# Minibinder variants against a Bacillaceae polyketide cyclase

The target is a polyketide cyclase from Bacillaceae.

Target sequence: MTVYLSSQTISVFINRPAHEVYEYAYNMENFPQWVSFCQSIQKADEGDAWMMETPYCISEVRVAQKNSFGVLDHRSIPAPGVEICDAMRVITNGDGCEVFLTGFQMPGMSHDKFSQVITTGQQDLNNLKTVLEGRN

Starting binder sequence: MLLTKNEIMFNIMFADDDIVEKFFEFLEKNSGLKPKKSKRKGWKFTYDFDKKVYRLYYKGKEYIATEEQFVKVAEAFLEAIQ

Predicted complex (target, then binder):
């Protein structure tokens, strides 16, 4: 028997070069400017980890190692053995780029809660667009 | 039903708010943990990686639990609400 989680992918078009969008989103210090649940974030003493405070928990966060593929996957670890991966990628699209984000319906999450999480994720991608397209 | 530690945590952390609040009420009554005063209002799940303990906040109280203590109360709660 195959076990899997429901998933949904959302996206936004940003009228800026993919590299510019990648570099902005790669910088975790910018996270609070576009991620609605990020109340604060601090670089941890070890390696490339960050500690993020949300209304619900405090979590270690790591972003995928810098790469040329536009990959910005985030791994959140609120406790040992608990890991959440949000798949994110920036891909060139014409004169700008498309940012994709895939979320999974985690165990214990109702359909209504998952729909709410996805809606919030889309709003966050729209915030990212607004911030980047407002720069000069 | 066999749940990993990861699955136990997800079934509580990502549950609707009313279920999370029921978890904390269950913990207060059934875990044997003794709270300390806290300035935090509401609820929050945290893990102290240096001390290797959960620090769970609920209505101005802080509960400190080892992983074994947390898993035990969490498993009991999930079984009770099935």
């Amino acid at each position: 028997m195959t076990v899997y989680l429901s998933s949904q992918t959302i996206s936004v078009f940003i009228n800026r070069p993919a590299h510019e969008v990648y570099e902005y989103a790669y910088n975790m210090e910018n996270f609070p400017q576009w991620v609605s649940f990020c109340q604060s974030i601090q670089k941890a003493d070890e390696g490339d980890a960050w500690m993020m405070e949300t209304p619900y928990c405090i979590s270690e966060v790591r972003v995928a190692q810098k790469n040329s593929f536009g990959v910005l996957d985030h791994r959140s670890i609120p406790a040992p053995g608990v890991e959440i991966c949000d798949a994110m990628r920036v891909i060139t699209n014409g004169d700008g780029c498309e940012v994709f984000l895939t979320g999974f319906q985690m165990p214990g999450m109702s359909h209504d809660k998952f729909s709410q999480v996805i809606t919030t994720g889309q709003q966050d991608l729209n915030n990212l667009k607004t911030v980047l397209e407002g720069r000069n | 039903m066999l749940l990993t530690k990861n699955e136990i945590m997800f079934n509580i952390m990502f549950a609707d708010d009313d279920i999370v609040e029921k978890f904390f009420e269950f913990l207060e009554k059934n875990s044997g943990l003794k709270p300390k005063k806290s300035k935090r209002k509401g609820w929050k799940f945290t893990y102290d990686f240096d001390k290797k303990v959960y620090r769970l906040y609920y209505k101005g109280k802080e509960y400190i639990a080892t992983e074994e203590q947390f898993v035990k109360v969490a498993e009991a709660f999930l079984e009770a609400i099935q």

Every structure and outcome here is a computed prediction, not an experimental measurement.

## The first helix and nearby loops

The first variant makes the binder mutation Met13Arg and is predicted to diminish binding. Met13, in the first helix, rests against target Pro78, whereas arginine only grazes target Tyr56 and Cys57. The binder's Ala15 hydrogen bond and Arg40 salt bridge also disappear. A charged side chain probably suits this nonpolar spot poorly. The starting design remains the baseline, meaning the best design so far, from which each variant is made.

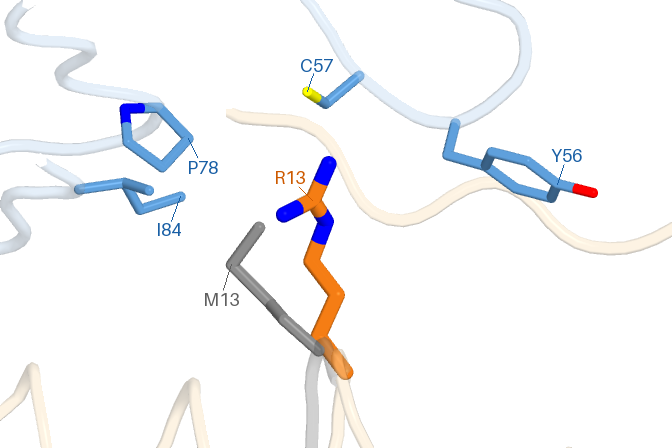
Met13Arg near target Tyr56, Cys57 and Pro78, with the old side chain in gray, the new one in orange and target residues in blue. Each close-up shows one of several predicted models, with close polar atoms joined by dashes; the description keeps to bonds found in a majority of the models.

Two loop mutations, Asp16Leu and Phe49Leu, are together predicted to diminish binding. Position 16 trades a hydrogen bond with target Ser110 for contact with target Lys113. Phe49 lies against target Ala79 and Pro80, but leucine finds no stable partner. Either loss could be responsible, and neither mutation is kept.

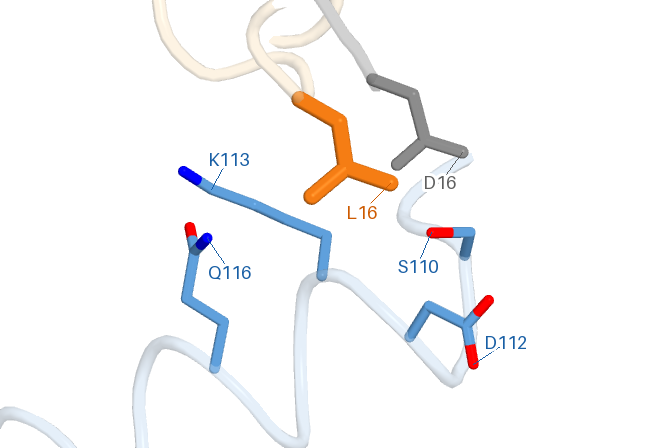
Asp16Leu beside target Ser110, Asp112, Lys113 and Gln116.

With Phe14Leu and Ala15Tyr, at the end of the first helix, predicted binding diminishes. Leucine gives up the phenyl ring's contacts with target Ile84 and Met109. Tyr15 reaches that methionine, but the hydrogen bond from the position 15 backbone to target Lys113 is gone. The new contact apparently does not make up for the losses.

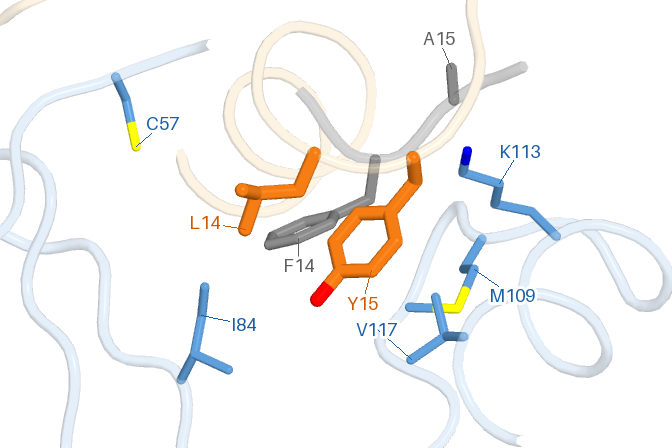
Phe14Leu and Ala15Tyr near target Ile84, Met109 and Lys113, with the old binder overlaid on the new pose.

Met13Phe on its own is predicted to boost binding. Where methionine meets only target Pro78, the ring also covers target Ala79 and Val82, and binder Phe14 now reaches that valine too. A broad hydrophobic face seems to fit this patch well, even though binder Phe49 loses touch with target Ala79 and Pro80. Phe13 joins the baseline.

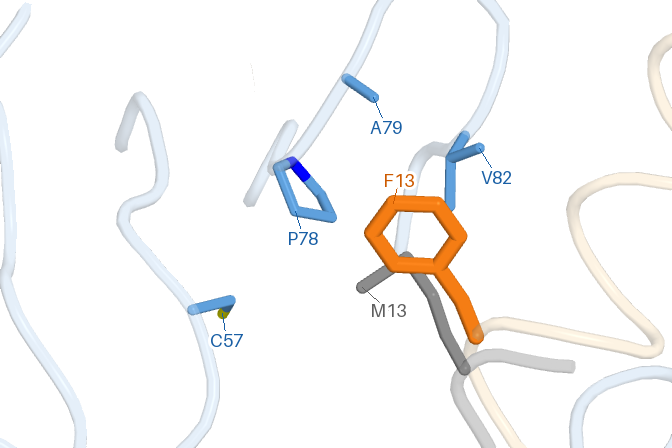
Met13Phe with target Cys57, Pro78, Ala79 and Val82.

## The first strand and its surroundings

Combining Phe45Ile and Thr46Val in the first strand is predicted to boost binding. Position 45 keeps its backbone-to-backbone hydrogen bond with target Tyr56, position 46 stays against target Ile58, and binder Phe49 gains contact with target Pro78. Isoleucine and valine both favor strands, and valine offers a less polar surface than threonine, but the nearly unchanged contacts do not settle the cause. Both mutations are carried forward.

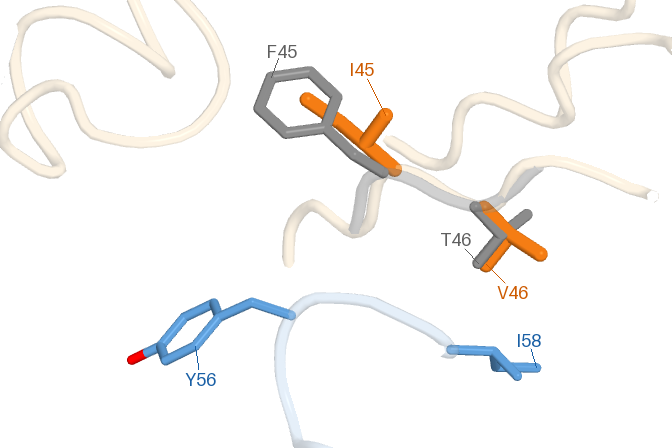
Phe45Ile and Thr46Val alongside target Tyr56 and Ile58.

Arg40Glu with Tyr47Gln is predicted to diminish binding sharply. In the baseline, loop residue Arg40 forms a salt bridge with target Glu53, and strand residue Tyr47 sits against target Ala79 and Pro80. The variant cannot be placed reliably on the target, so its contacts are unknown. Repulsion between the glutamates and loss of the aromatic ring are both plausible causes.

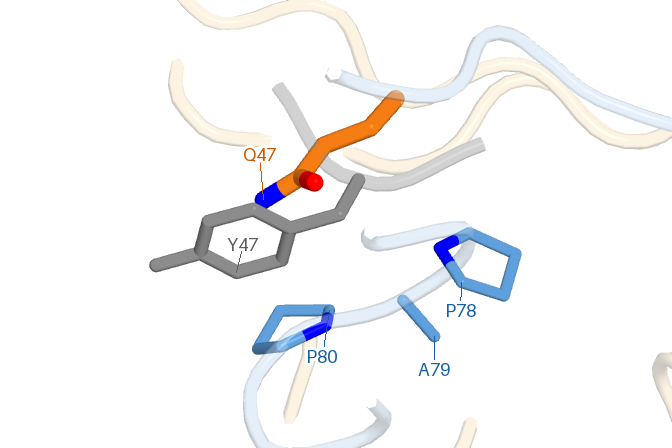
Tyr47Gln with target Pro78, Ala79 and Pro80.

Pairing Phe14Trp in the helix with Lys44Phe in the strand greatly diminishes predicted binding. Tryptophan retains the hydrophobic partners of Phe14, though a backbone hydrogen bond to target Lys113 is lost. Phe44 still lies along target Pro55, Tyr56 and Cys57, but cannot make lysine's salt bridge to target Glu53 or its hydrogen bond to the target Thr54 backbone. That makes position 44 a likely contributor, although the pair does not isolate it.

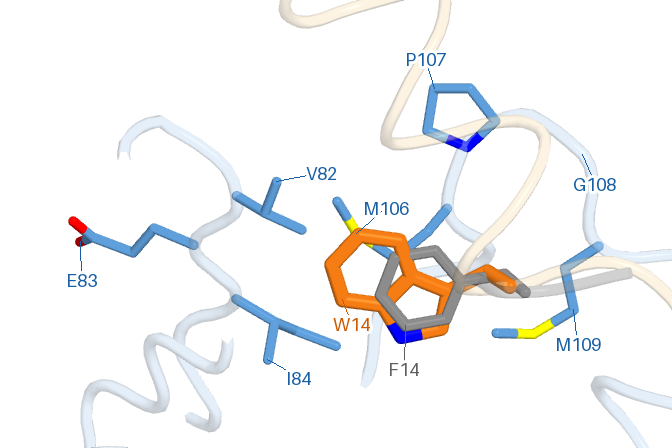
Phe14Trp among target Val82, Ile84, Met106 and Met109.

The variant carrying Phe13Val and Phe49Met is predicted to diminish binding by a wide margin. Valine keeps none of the ring's contacts with target Pro78, Ala79 and Val82. Met49 leaves target Met51 and Pro78 and merely brushes target Glu60. Removing both rings from around the same proline probably leaves too much of this surface uncovered.

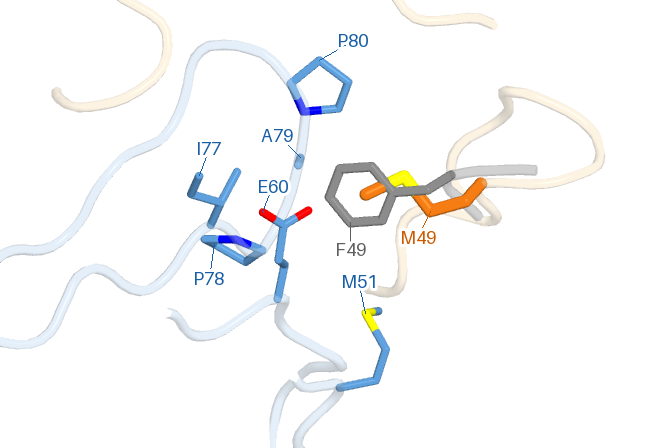
Phe49Met near target Met51, Glu60 and Pro78.

## The helix face and the second strand

Phe10Gln plus Phe14Asn leaves predicted binding about the same. Both helix positions give up hydrophobic contacts, including those with target Met106. In exchange, Gln10 hydrogen bonds to the backbone of target Glu83, and Asn14 to that of target Pro107. Exposed backbone groups seem to give polar side chains another way to engage this region. The baseline stays as it is.

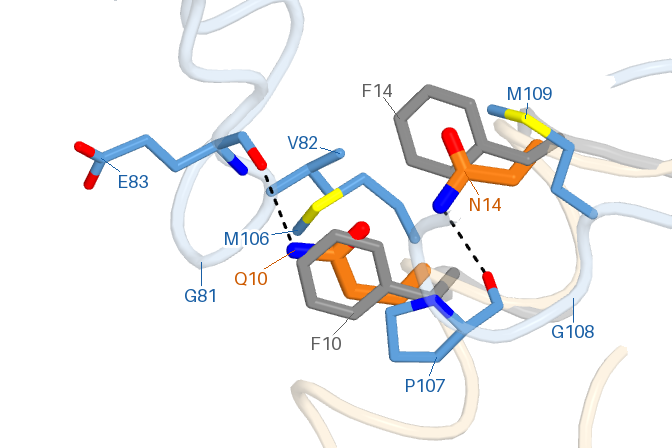
Phe10Gln and Phe14Asn with target Val82, Glu83, Pro107 and Met109.

At the same positions, Phe10Tyr and Phe14Ser make no appreciable difference to predicted binding. Tyrosine preserves the contacts with target Val82, Met106 and Pro107 and adds a hydrogen bond to the target Glu83 backbone. Serine loses most of the Phe14 packing but bonds to the target Pro107 backbone. The recurring hydrogen bonds support the idea of an even trade, and neither mutation is adopted.

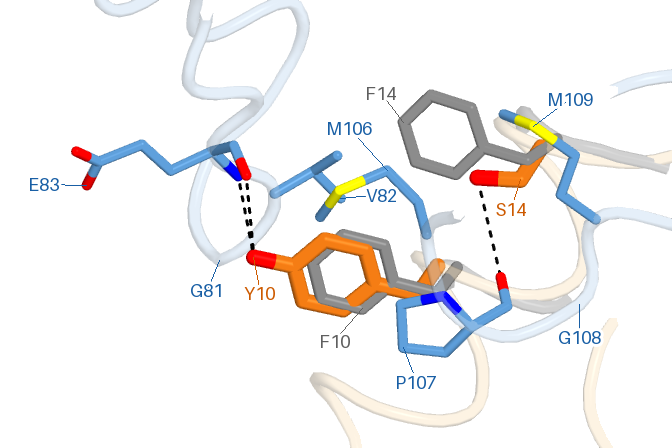
Phe10Tyr and Phe14Ser with target Glu83, Met106, Pro107 and Met109.

Predicted binding holds roughly steady with Phe10Ala and Phe13Leu. Ala10 retains only target Pro107 as a partner and Leu13 only target Val82. New contacts elsewhere, including a hydrogen bond from binder Asp16 to the target Ser110 backbone, may compensate. The result suggests that position 10 does not need a ring and that leucine is tolerable at 13 in this pairing. The baseline is unchanged.

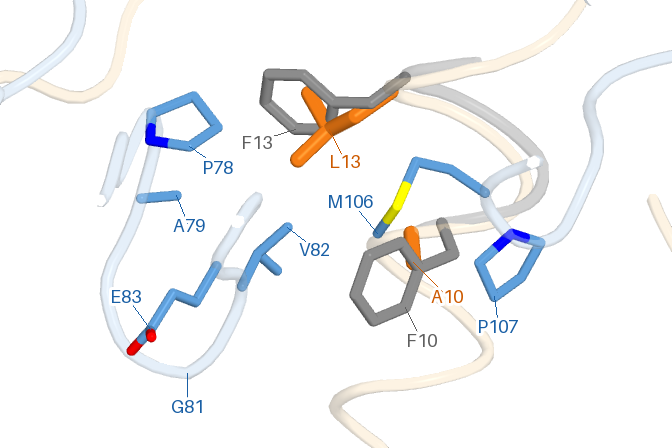
Phe10Ala and Phe13Leu near target Pro78, Val82 and Pro107.

Arg40Lys, together with Tyr54Phe in the second strand, is predicted to leave binding much as it is. Lys40 drops the salt bridge to target Glu53, while Phe54 meets target Ala79 as tyrosine does, and binder Phe49 picks up target Ala79 and Pro80. Neither the Arg40 salt bridge nor the Tyr54 hydroxyl looks essential. The pair is not carried forward.

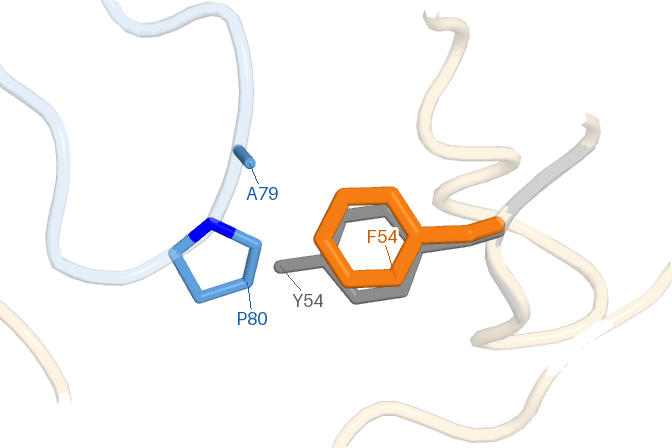
Tyr54Phe next to target Ala79 and Pro80.

The single mutation Phe14Thr is predicted to diminish binding. Phenylalanine spans target Val82, Ile84, Met106 and Met109, of which threonine reaches only Met106. The backbone hydrogen bonds from binder positions 14 and 15 to target Lys113 also go, although binder Asp17 gains a salt bridge there. Unlike Asn14 and Ser14, threonine makes no bond to the target Pro107 backbone and has no accompanying change at position 10, which may explain the difference.

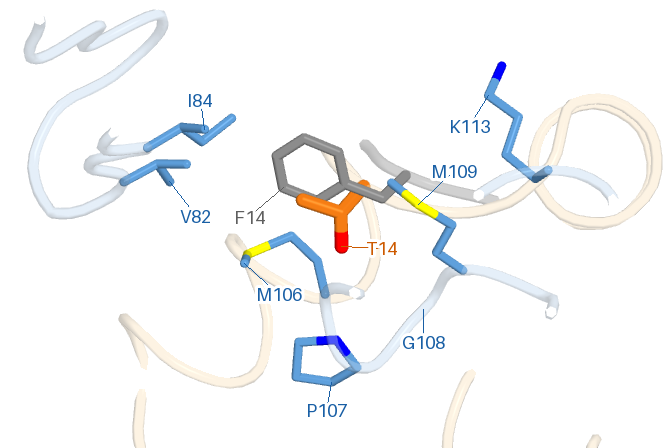
Phe14Thr among target Val82, Ile84, Met106, Met109 and Lys113.

Making Phe13Met and Tyr54Gln together diminishes predicted binding. Position 13 falls back to touching target Pro78 alone, binder Phe14 loses target Val82, and Gln54 does not hold the contact with target Ala79. This agrees with the earlier preference for phenylalanine over methionine at 13, so any added cost from position 54 is unclear.

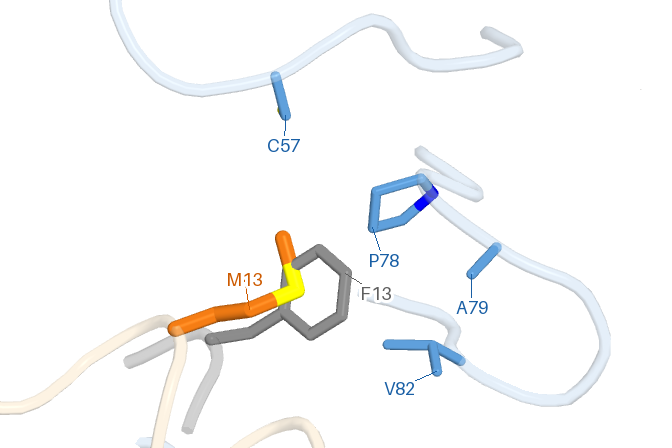
Phe13Met with target Cys57, Pro78, Ala79 and Val82.

Met9Leu and Phe10Glu, neighbors in the first helix, are jointly predicted to boost binding. Leucine keeps methionine's contact with target Val82, while glutamate leaves target Val82 and Met106 and stays against target Pro107. Binder Asp16 gains contact with target Lys113, and binder Phe49 with target Pro80. These contacts do not clearly explain the gain, though both new residues are good helix formers. The pair enters the baseline.

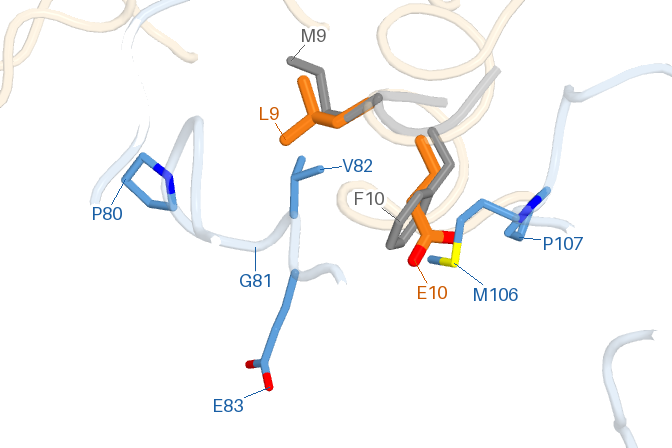
Met9Leu and Phe10Glu near target Val82, Met106 and Pro107.

Introducing Glu10Pro and Phe14Tyr is predicted to diminish binding. Pro10 still meets target Pro107, and Tyr14 keeps target Val82, Ile84 and Met106 while losing target Met109. Proline may strain the helix because it lacks a backbone amide hydrogen, or the tyrosine hydroxyl may sit awkwardly among nonpolar groups. The variant cannot separate these explanations.

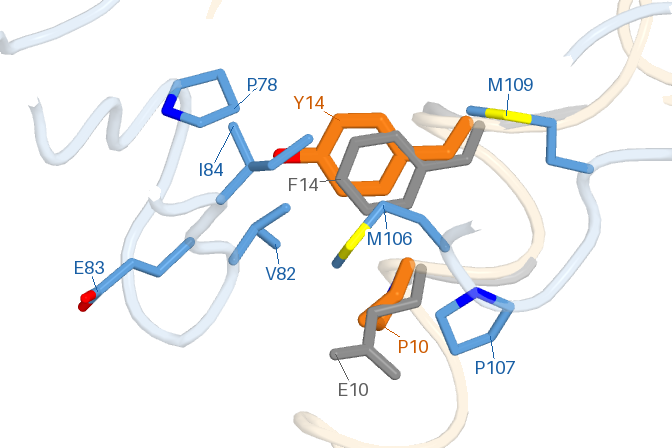
Glu10Pro and Phe14Tyr with target Val82, Ile84, Pro107 and Met109.

## Around the target's Pro80, Glu53 and Lys113

Predicted binding diminishes with Tyr54Glu in the second strand and Glu67Val in the third helix. Glu54 only skims target Ala79, Val67 loses a marginal contact with target Pro80, and binder Phe49 comes away from target Pro78 and Pro80. Since the variant with Phe54 holds level and those with Gln54 or Glu54 do not, a ring may be preferred here, although each comes with another mutation.

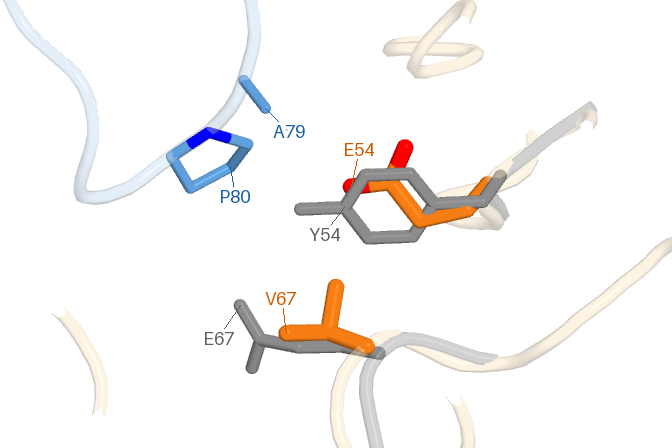
Tyr54Glu and Glu67Val beside target Ala79 and Pro80.

Asn11Ser with Lys44His is predicted to diminish binding. Helix position 11 stays at the fringe of target Pro107 and Gly108 either way. His44 hydrogen bonds to the target Pro55 backbone and touches target Tyr56, but forfeits the salt bridge to target Glu53 and the bond to target Thr54. As with Phe44, the likely problem is losing lysine's reach and dependable positive charge.

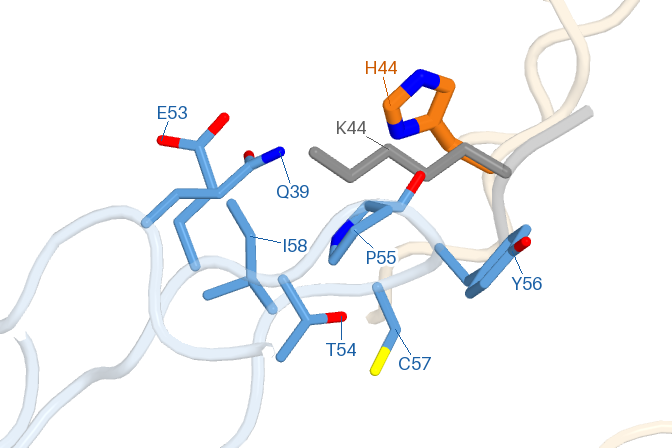
Lys44His with target Glu53, Thr54, Pro55 and Tyr56.

Ala15Asp, in the loop after the first helix, is predicted to diminish binding severely. The backbone hydrogen bond to target Lys113 gives way to a glancing contact, and no salt bridge forms despite the opposite charges. Binder Phe13 and Phe14 both lose target Val82, while new contacts appear earlier in the helix. This suggests that the larger, charged side chain shifts how the whole helix sits.

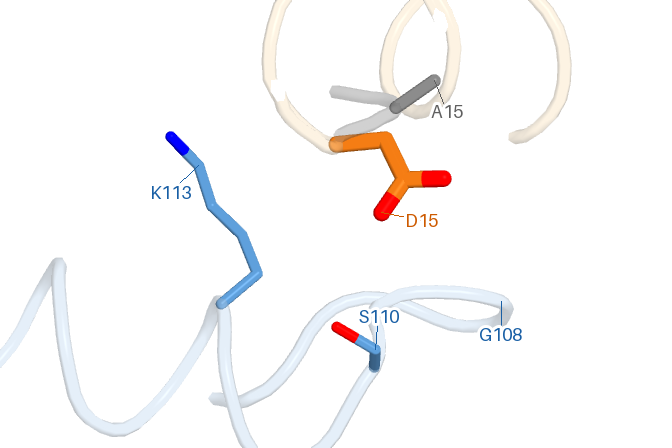
Ala15Asp near target Gly108, Ser110 and Lys113.

## The whole interface

The best design overall carries Met9Leu, Phe10Glu, Met13Phe, Phe45Ile and Thr46Val. Together they are predicted to boost binding greatly over the starting design, and the interface is modelled with confidence.

Final binder sequence: MLLTKNEILENIFFADDDIVEKFFEFLEKNSGLKPKKSKRKGWKIVYDFDKKVYRLYYKGKEYIATEEQFVKVAEAFLEAIQ

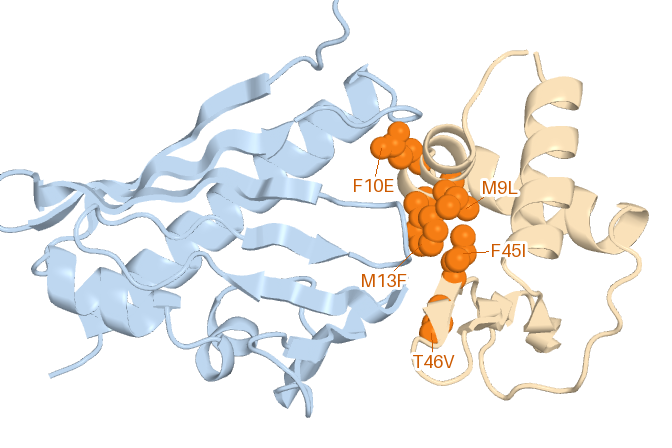
The whole final complex, with the target in pale blue, the binder in pale orange and side chains that differ from the start as orange spheres.

The predictions favor a binder that covers the target's nonpolar loop from Pro78 to Val82. Phenylalanine at binder position 13 has the clearest support, with Leu9 nearby and the rings of Tyr47, Phe49 and Tyr54 completing the cover. Binder Phe14 extends the hydrophobic surface to target Ile84, Met106 and Met109. Small polar residues match it only in variants where positions 10 and 14 both hydrogen bond to the target backbone. Position 10 itself accepts quite varied side chains.

Along the binder's first strand, the favored arrangement is lysine at 44, reaching target Glu53 and Thr54, followed by the β-branched hydrophobic pair Ile45 and Val46 beside target Tyr56 and Ile58. In the loop after the first helix, it is a small alanine at 15, whose backbone bonds to target Lys113, with Asp16 bonding to target Ser110.

The predictions argue most directly against arginine at binder position 13, threonine at 14 and aspartate at 15. With less certainty, because the evidence comes from paired mutations, they also disfavor replacing Lys44, putting an acid at 40 or proline at 10, and removing the aromatic rings at 47, 49 and 54.